Researcher: The target is a bacterial addiction module toxin of the HicA family, and the binder is a nanobody. Both chains are numbered sequentially.
Target sequence: MASRGLVFIEVRSFRGNHRLYLKETGDCIATFVNPREAFRTAVVVDRAMHWVWKKRRKEKPDGAASTSTGS
Starting nanobody: QVQLVESGGGLVQAGGSLRLSCAASRRTDGLLYMAWFRQAPGKEREFVAKIFLLLSTTTYGDSVKGRFTISRDKGKNTVYLQMDSLKPEDTAVYYCAASSDPFARGSEEDYDYWGQGTQVTVSS

This is the structural model for those sequences.
């Protein structure tokens, strides 16, 4: 199943295993044996991550990078 | 607007077990990760474990893998750290952290919200 339209998630399939990866970090966040479940989950998770990311940018506009809540 | 409150710290003998809890006050639907960090005196804050909230996928620092388990309460805004086979080297202030950053890793700069910390002391 193609993950071309996803922003944060890539689905990779190997010999009956369908794994969800975070594109930027390469971290595997889930493994499925059912390809339809893998794709459906990837879409739902990608949309949720996108919604959180948009909300994050609204709450942390440009110029807030100097906050020291972490290093 | 998220407040994190840790509990469960204390004094324990080497080889013992301890469970830390972290309660988030509200609005975890805007969060993607919760994590545990620790800081021993004179050392930098060290990544311990994280959980990807959407799928409950866990990741551990090398020094605790196999001994510590991060988990979450189903339907609640609470995350736990079960610490088994404790060593004196695990002595530190343990911090709960949370992030809305899709790319949060093991760096403290990736985390937006922090608790005040709970002391864990492992005696030999």
């Amino acid at each position: 199943m193609a993950s071309r339209g996803l922003v944060f998630i890539e689905v990779r399939s190997f010999r009956g295993n369908h794994r969800l990866y975070l594109k930027e970090t390469g971290d595997c966040i889930a493994t499925f044996v059912n390809p339809r479940e893998a794709f459906r989950t990837a879409v739902v998770v990608d949309r949720a991550m996108h919604w959180v990311w948009k909300k994050r940018r609204k709450e942390k506009p440009d110029g807030a990078a100097s906050t020291s809540t972490g290093s | 607007q998220v407040q994190l409150v840790e509990s469960g710290g204390g004094l324990v003998q080497a080889g013992g077990s301890l469970r830390l809890s972290c309660a988030a006050s509200r609005r975890t639907d805007g969060l993607l990760y919760m994590a545990w960090f620790r800081q021993a005196p004179g050392k930098e804050r060290e990544f311990v474990a994280k959980i990807f909230l959407l799928l409950s996928t866990t990741t551990y620092g090398d020094s605790v893998k196999g001994r510590f388990t991060i988990s979450r309460d189903k339907g609640k805004n609470t995350v736990y750290l079960q610490m088994d086979s404790l060593k004196p080297e695990d002595t530190a202030v343990y911090y709960c952290a949370a992030s809305s950053d899709p790319f949060a890793r093991g760096s403290e700069e990736d985390y937006d919200y922090w608790g005040q910390g709970t002391q864990v002391t492992v005696s030999s």
Every structure and every verdict on binding here is computed by prediction; nothing has been measured.

Researcher: The first mutant is L55I + P102Y + Y113V. In CDR2, L55 lies against the target's I29 and V45. In CDR3, P102 sits against the target's F8 and W53, while Y113 only grazes its E59. Classify the effect on interface affinity: enhancing, neutral or detrimental?

Modeller: Detrimental, and by a large margin in the predictions. The model settles on no reliable pose, so there are no new contacts to read. Tyrosine is bulkier than proline and may crowd the spot by F8 and W53, but the three mutations can't be separated. The starting design stays the running best.

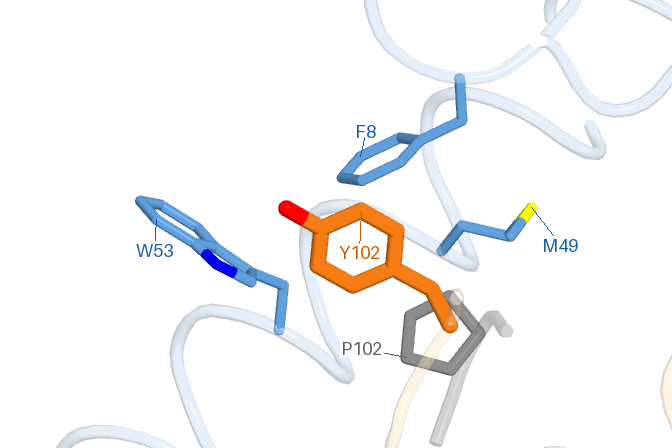
P102Y near the target's F8, M49 and W53, with the old side chain in gray, the new one in orange and target residues in blue. Throughout, dashed lines are the polar contacts of just the one model drawn; the text follows the consensus of the predictions, so the two can differ.

Researcher: Next, L32F + D101R + E108S. L32, in CDR1, rests on M49 and V52 of a target helix. D101, in CDR3, just reaches the target's R56, and E108 has no lasting contact. Is this mutant predicted to be the better binder?

Modeller: No, it is predicted to be far worse, and again without a dependable pose. D101R swaps an acid for a base close to the target's own arginine, so repulsion is a plausible contributor. The running best is unchanged.

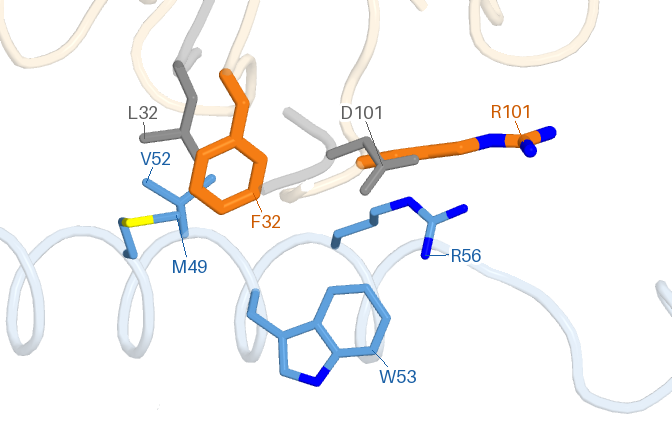
L32F and D101R, drawn with the target's M49, V52, W53 and R56.

Researcher: Now T57S + D101N. The side chain of T57, in CDR2, hydrogen-bonds to the backbone of the target's I29 and also lies against that residue. D101 is still only grazing R56. Which direction does binding move?

Modeller: Upward, according to the predictions, so both mutations are carried forward. S57 still touches I29 but no longer shows the hydrogen bond, and N101 grazes R56 much as the aspartate did. The contacts don't explain the gain.

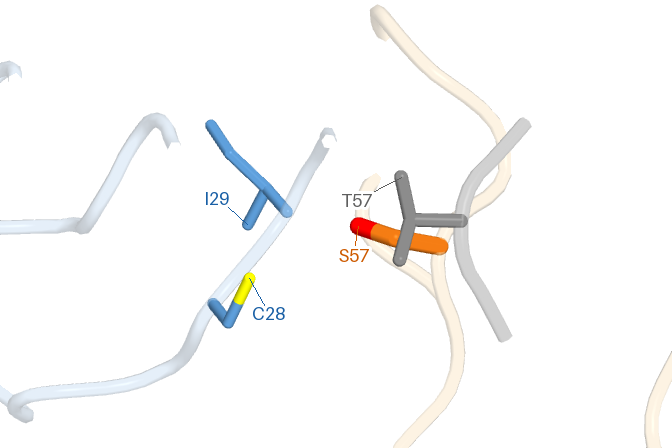
T57S beside the target's C28 and I29.

Researcher: From that new running best, take Y33D + L54F + S57R. Y33, in CDR1, lies on the target's L22; L54, in CDR2, covers V45 and A48; S57 touches I29. Could this weaken the interaction with the target?

Modeller: Yes, it likely weakens it, with a large predicted drop and no trustworthy pose. Y33D would set a charge against greasy L22, which probably doesn't help, though its share of the loss is unknown. The running best keeps Y33, L54 and S57.

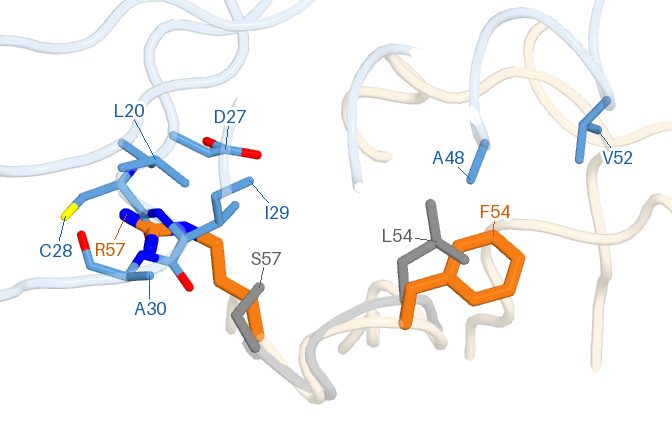
L54F and S57R laid onto the earlier design's pose, near target residues including I29, A30, A48 and V52.

Researcher: S100E + N101Q + P102R changes three neighbours in CDR3. S100 hydrogen-bonds to the target's R56 and lies against it, N101 grazes R56, and P102 sits on F8 and W53. Enhancing, neutral or detrimental?

Modeller: Detrimental, with a large predicted loss. Yet the contacts look healthy: E100 forms a salt bridge with R56, Q101 still grazes it, R102 stays on F8 and W53, and F103 adds L22 and T25. Placing a charged arginine against two aromatic residues may cost something, but the contacts alone don't account for the size of the drop. None of it is kept.

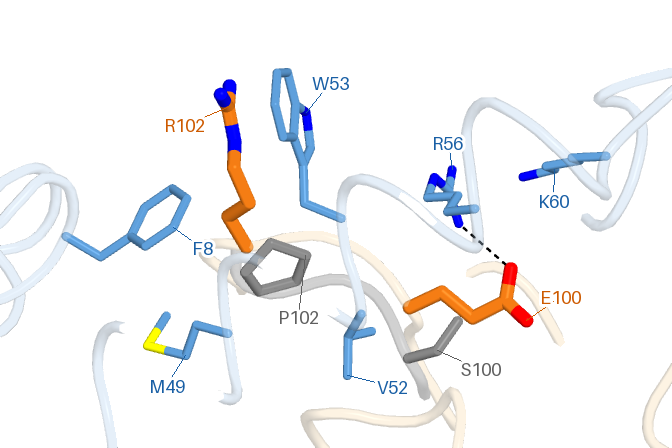
S100E and P102R, with the target's F8, W53 and R56 among the residues drawn.

Researcher: What about L54F + S100T? L54 covers V45 and A48, and S100 has its hydrogen bond and contact with R56. Is this the better binder in the predictions?

Modeller: No, it is predicted to be worse, though not drastically. F54 keeps V45 and A48 and adds M49; T100 keeps the hydrogen bond to R56 and adds V52. More contact comes with a poorer ranking, and the contacts don't say why. The running best stands.

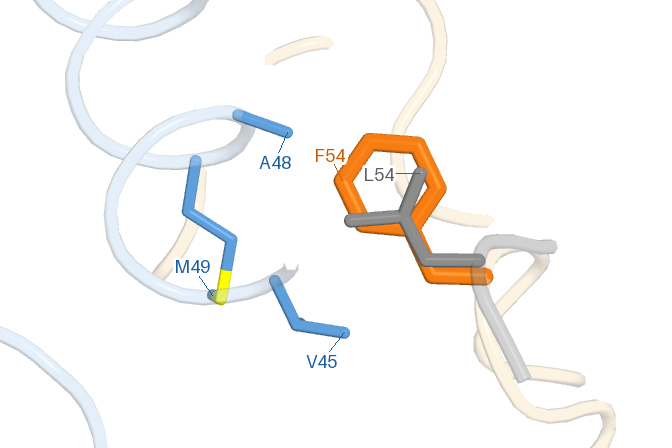
L54F against the target's V45, A48 and M49.

Researcher: L55M + S100D + F103Y is next. L55 lies on I29 and V45, S100 hydrogen-bonds to R56, and F103, in CDR3, rests on F8 and E24. Which direction does binding move?

Modeller: Upward, the predictions say, and all three mutations enter the running best. M55 now reaches T41 as well, Y103 adds W53, and D100 forms a salt bridge with R56, despite sitting near the like-charged E59. The acid facing R56 is a likely contributor, but no mutant isolates it.

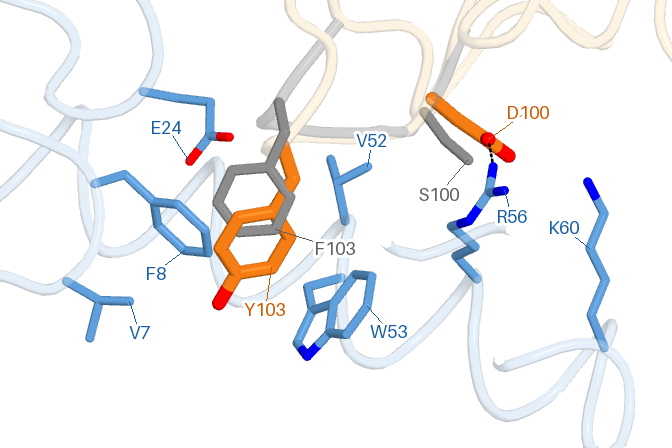
S100D and F103Y, with the target's F8, E24, W53 and R56 among the residues drawn.

Researcher: Then R105Y + E109L, both in CDR3. R105 forms a salt bridge with the target's E24 and lies against E24 and T25, whereas E109 has no lasting contact. Could this weaken the interaction?

Modeller: Yes, it likely weakens it, and the predicted loss is large. Y105 touches only T25, and L109 still finds no partner. Tyrosine has no positive charge to offer E24, which probably hurts. R105 and E109 stay.

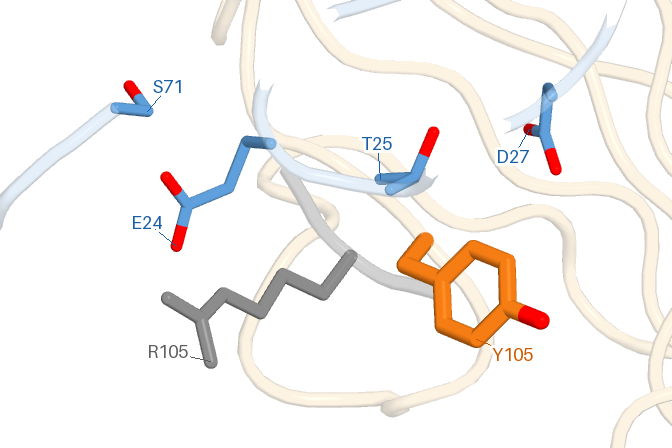
R105Y, drawn with the target's E24, T25, D27 and S71.

Researcher: Consider L32F + N101R + Y103L. L32 rests on M49 and V52, N101 now lies against R56, and Y103 touches F8, E24 and W53. How would you classify the effect?

Modeller: Detrimental, by a wide predicted margin. F32 keeps both of its contacts, but R101 faces the like charge of R56, and L103 touches E24 and T25 instead of F8 and W53. Elsewhere, Y33 loses L22 and D112 loses its salt bridge with K60. Repulsion at R56 is one likely reason among several. The running best is unchanged.

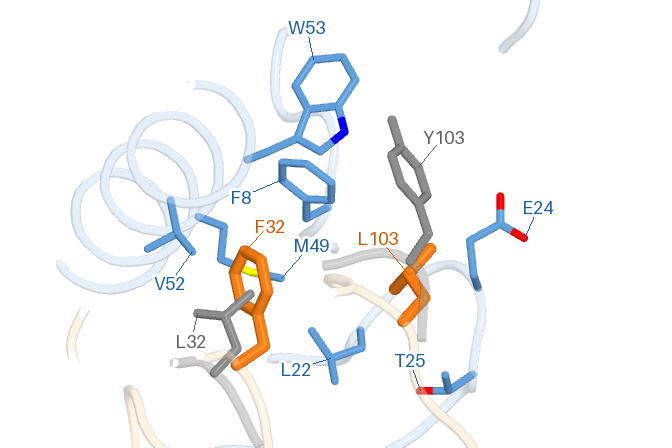
L32F and Y103L, with the target's F8, E24, M49, V52 and W53 among the residues drawn.

Researcher: S57D + Y103K + R105P, then. S57 touches I29, Y103 spans F8, E24 and W53, and R105 has its salt bridge with E24. Is this mutant predicted to bind better?

Modeller: No, it is predicted to bind far worse. D57 keeps I29 but comes close to the like-charged D27, K103 holds only E24, and P105 holds only T25. Losing aromatic contact at 103 and positive charge at 105 fits the drop, though the shares can't be divided. Nothing is carried forward.

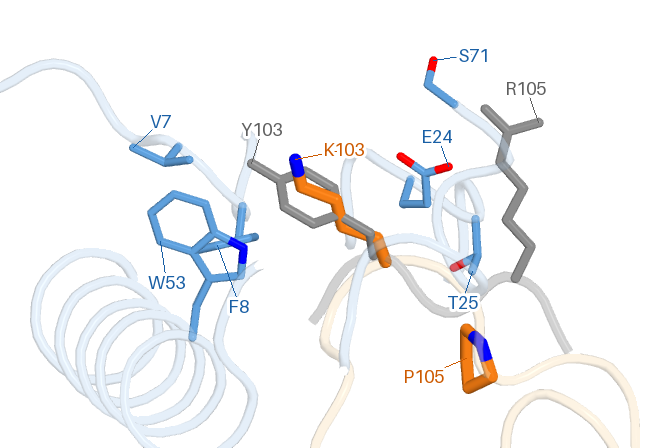
Y103K and R105P, with the target's F8, E24, T25 and W53 among the residues drawn.

Researcher: Next is D100S + A104S + D110I. D100 has the salt bridge with R56, A104 skims E24 and T25, and D110 has no lasting contact. Which way does binding go?

Modeller: Downward, by a plain but not extreme predicted step. S100 hydrogen-bonds to R56 instead of pairing charges with it, S104 skims only E24, I110 gains nothing, and R105 loses T25. The weaker pairing with R56 is a reasonable suspect. D100 stays in the running best.

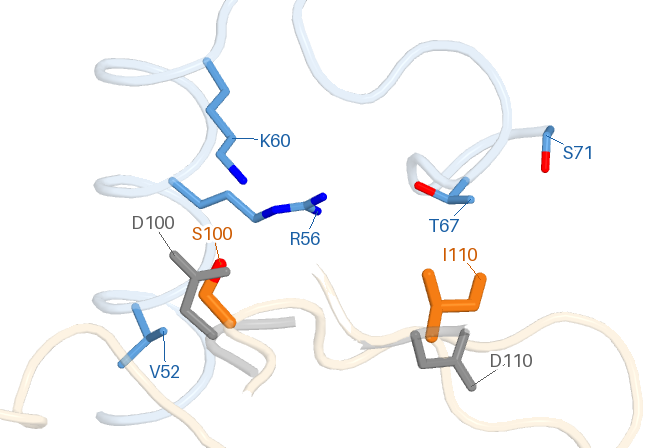
D100S and D110I, with the target's V52, R56 and K60 among the residues drawn.

Researcher: Now Y33F + G106R + S107R. Y33 lies on the target's L22, while G106 and S107, in CDR3, have no lasting contact. Could this weaken the interaction?

Modeller: Unlikely; it should strengthen it, by prediction, so all three mutations are carried forward. F33 still covers L22, and neither new arginine settles on the target. The listed contacts are unchanged, so they don't explain the improvement.

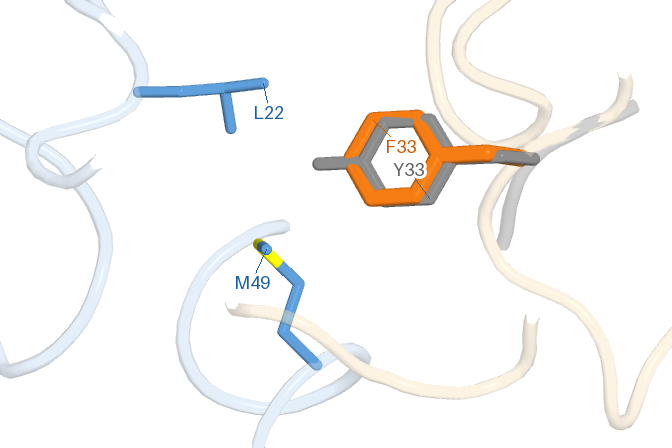
Y33F beside the target's L22 and M49.

Researcher: K50R + Y103L starts from that design. K50, in CDR2, forms a salt bridge with the target's D27, and Y103 touches F8, E24 and W53. Enhancing, neutral or detrimental?

Modeller: Neutral, as far as the predictions can tell. R50 keeps the salt bridge, as a like-charged replacement can, and L103 holds all three of the tyrosine's contacts. T59 gains D27, while R105 loses its hydrogen bond to the backbone of E24. With no predicted gain, K50 and Y103 remain.

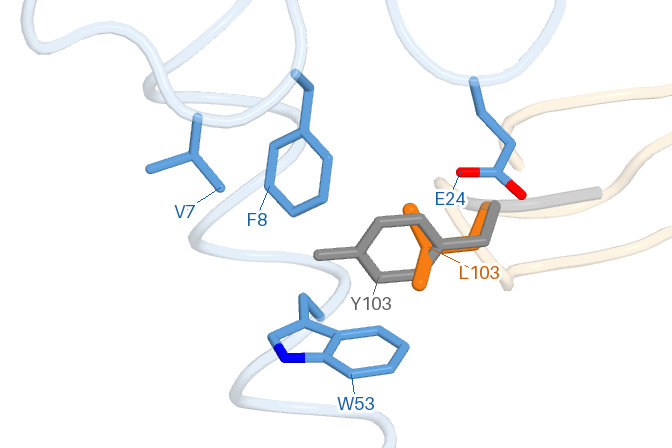
Y103L, drawn with the target's V7, F8, E24 and W53.

Researcher: Take M55T + N101E. M55 reaches I29, T41 and V45, and N101 lies against R56. Is it the better binder in the predictions?

Modeller: No, it is predicted to be far worse. T55 hydrogen-bonds to the backbone of I29 but loses T41 and V45. E101 does gain a salt bridge with R56, yet the whole pose shifts and Y103 leaves W53. The shorter, more polar threonine probably covers the greasy patch less well. The running best keeps M55 and N101.

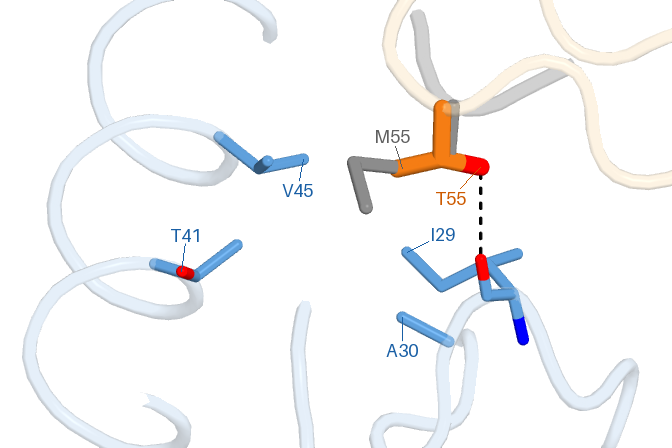
M55T near the target's I29, A30, T41 and V45.

Researcher: And S57H + N101S + R105E? S57 touches I29, N101 lies against R56, and R105 pairs with E24 through a salt bridge and a hydrogen bond to its backbone. Which direction does binding move?

Modeller: Downward, and steeply, in the predictions. H57 keeps I29 and hydrogen-bonds to the backbone of C28, but S101 only skims W53 and R56, and E105 is left with T25. K50 also loses its salt bridge with D27. An acid at 105 would likely repel E24. All three mutations are dropped.

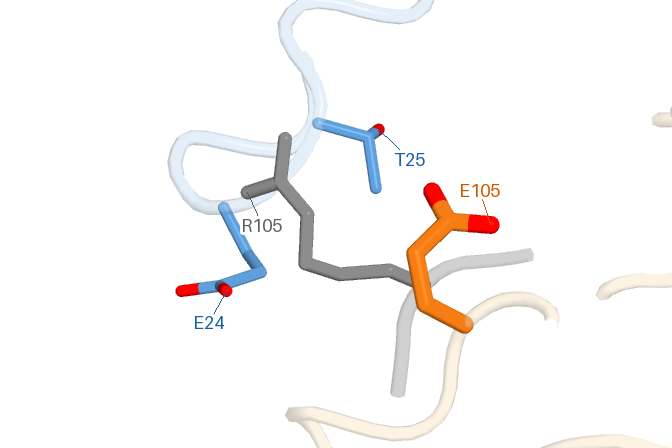
R105E beside the target's E24 and T25.

Researcher: L32F + L54I changes two greasy residues. L32 rests on M49 and V52, and L54 now only brushes V45, A48 and M49. Could that weaken the interaction?

Modeller: Yes, it likely weakens it, with a large predicted loss. Locally the contacts grow: F32 adds W53, and I54 settles against A48, M49 and V52. But M55 loses I29 and T41, so the new shapes may disturb their neighbour. Both leucines stay.

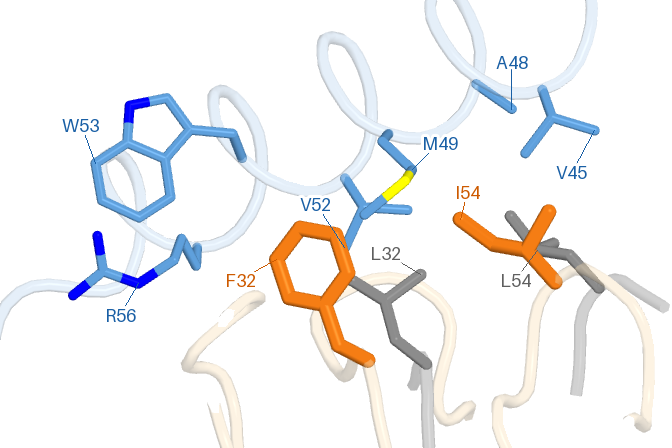
L32F and L54I, with the target's A48, M49, V52 and W53 among the residues drawn.

Researcher: Last, L54N + N101S. L54 brushes V45, A48 and M49, and N101 lies against R56. How do you classify it?

Modeller: Detrimental, again by a large predicted margin. N54 only skims V45 and A48, S101 only skims R56, and R105 loses some contact with E24. A polar asparagine suits that greasy helix surface poorly, which may be part of it. The running best stands.

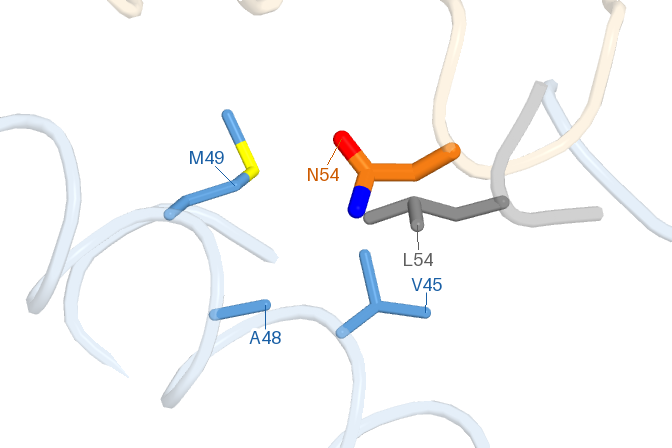
L54N near the target's V45, A48 and M49.

Researcher: So which design finishes on top?

Modeller: The one carrying T57S + D101N + L55M + S100D + F103Y + Y33F + G106R + S107R, predicted to bind far better than the start.
Final nanobody: QVQLVESGGGLVQAGGSLRLSCAASRRTDGLLFMAWFRQAPGKEREFVAKIFLLMSSTTYGDSVKGRFTISRDKGKNTVYLQMDSLKPEDTAVYYCAASDNPYARRREEDYDYWGQGTQVTVSS

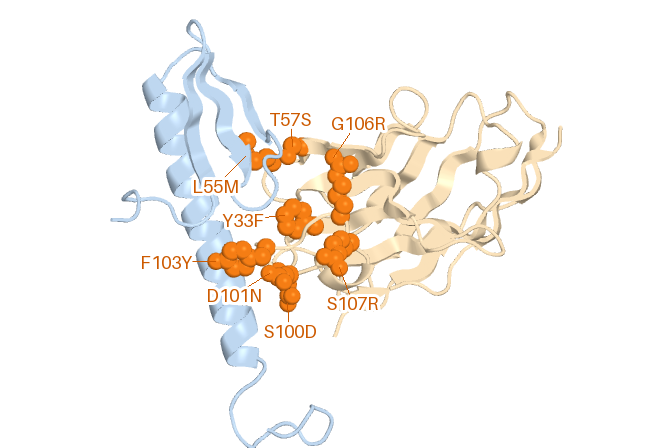
The whole final complex, with the target in pale blue, the nanobody in pale orange and the side chains that differ from the start as orange spheres.

Researcher: What does this target want from a binder?

Modeller: The predictions favor greasy side chains over its greasy patches: L32 on M49 and V52, F33 on L22, F52 and M55 around I29 and V45, with leucine kept at 54. They favor matched charges around them: K50 or arginine facing D27, R105 facing E24, and D100 and D112 facing R56. P102 and Y103 cover F8 and W53; leucine at 103 is tolerated in one pairing, but lysine there appears only in a losing mutant. At 57, small serine does best, and at 101, asparagine.

Researcher: And what should be avoided?

Modeller: A base at 101 near R56, an acid at 57 near D27, and any loss of the arginine at 105. Extra contact is no guarantee either, as phenylalanine at 54 shows. Since every mutant combines mutations, these remain leanings about positions, not proven single effects, and the benefit seen alongside R106 and R107 has no explanation in the contacts.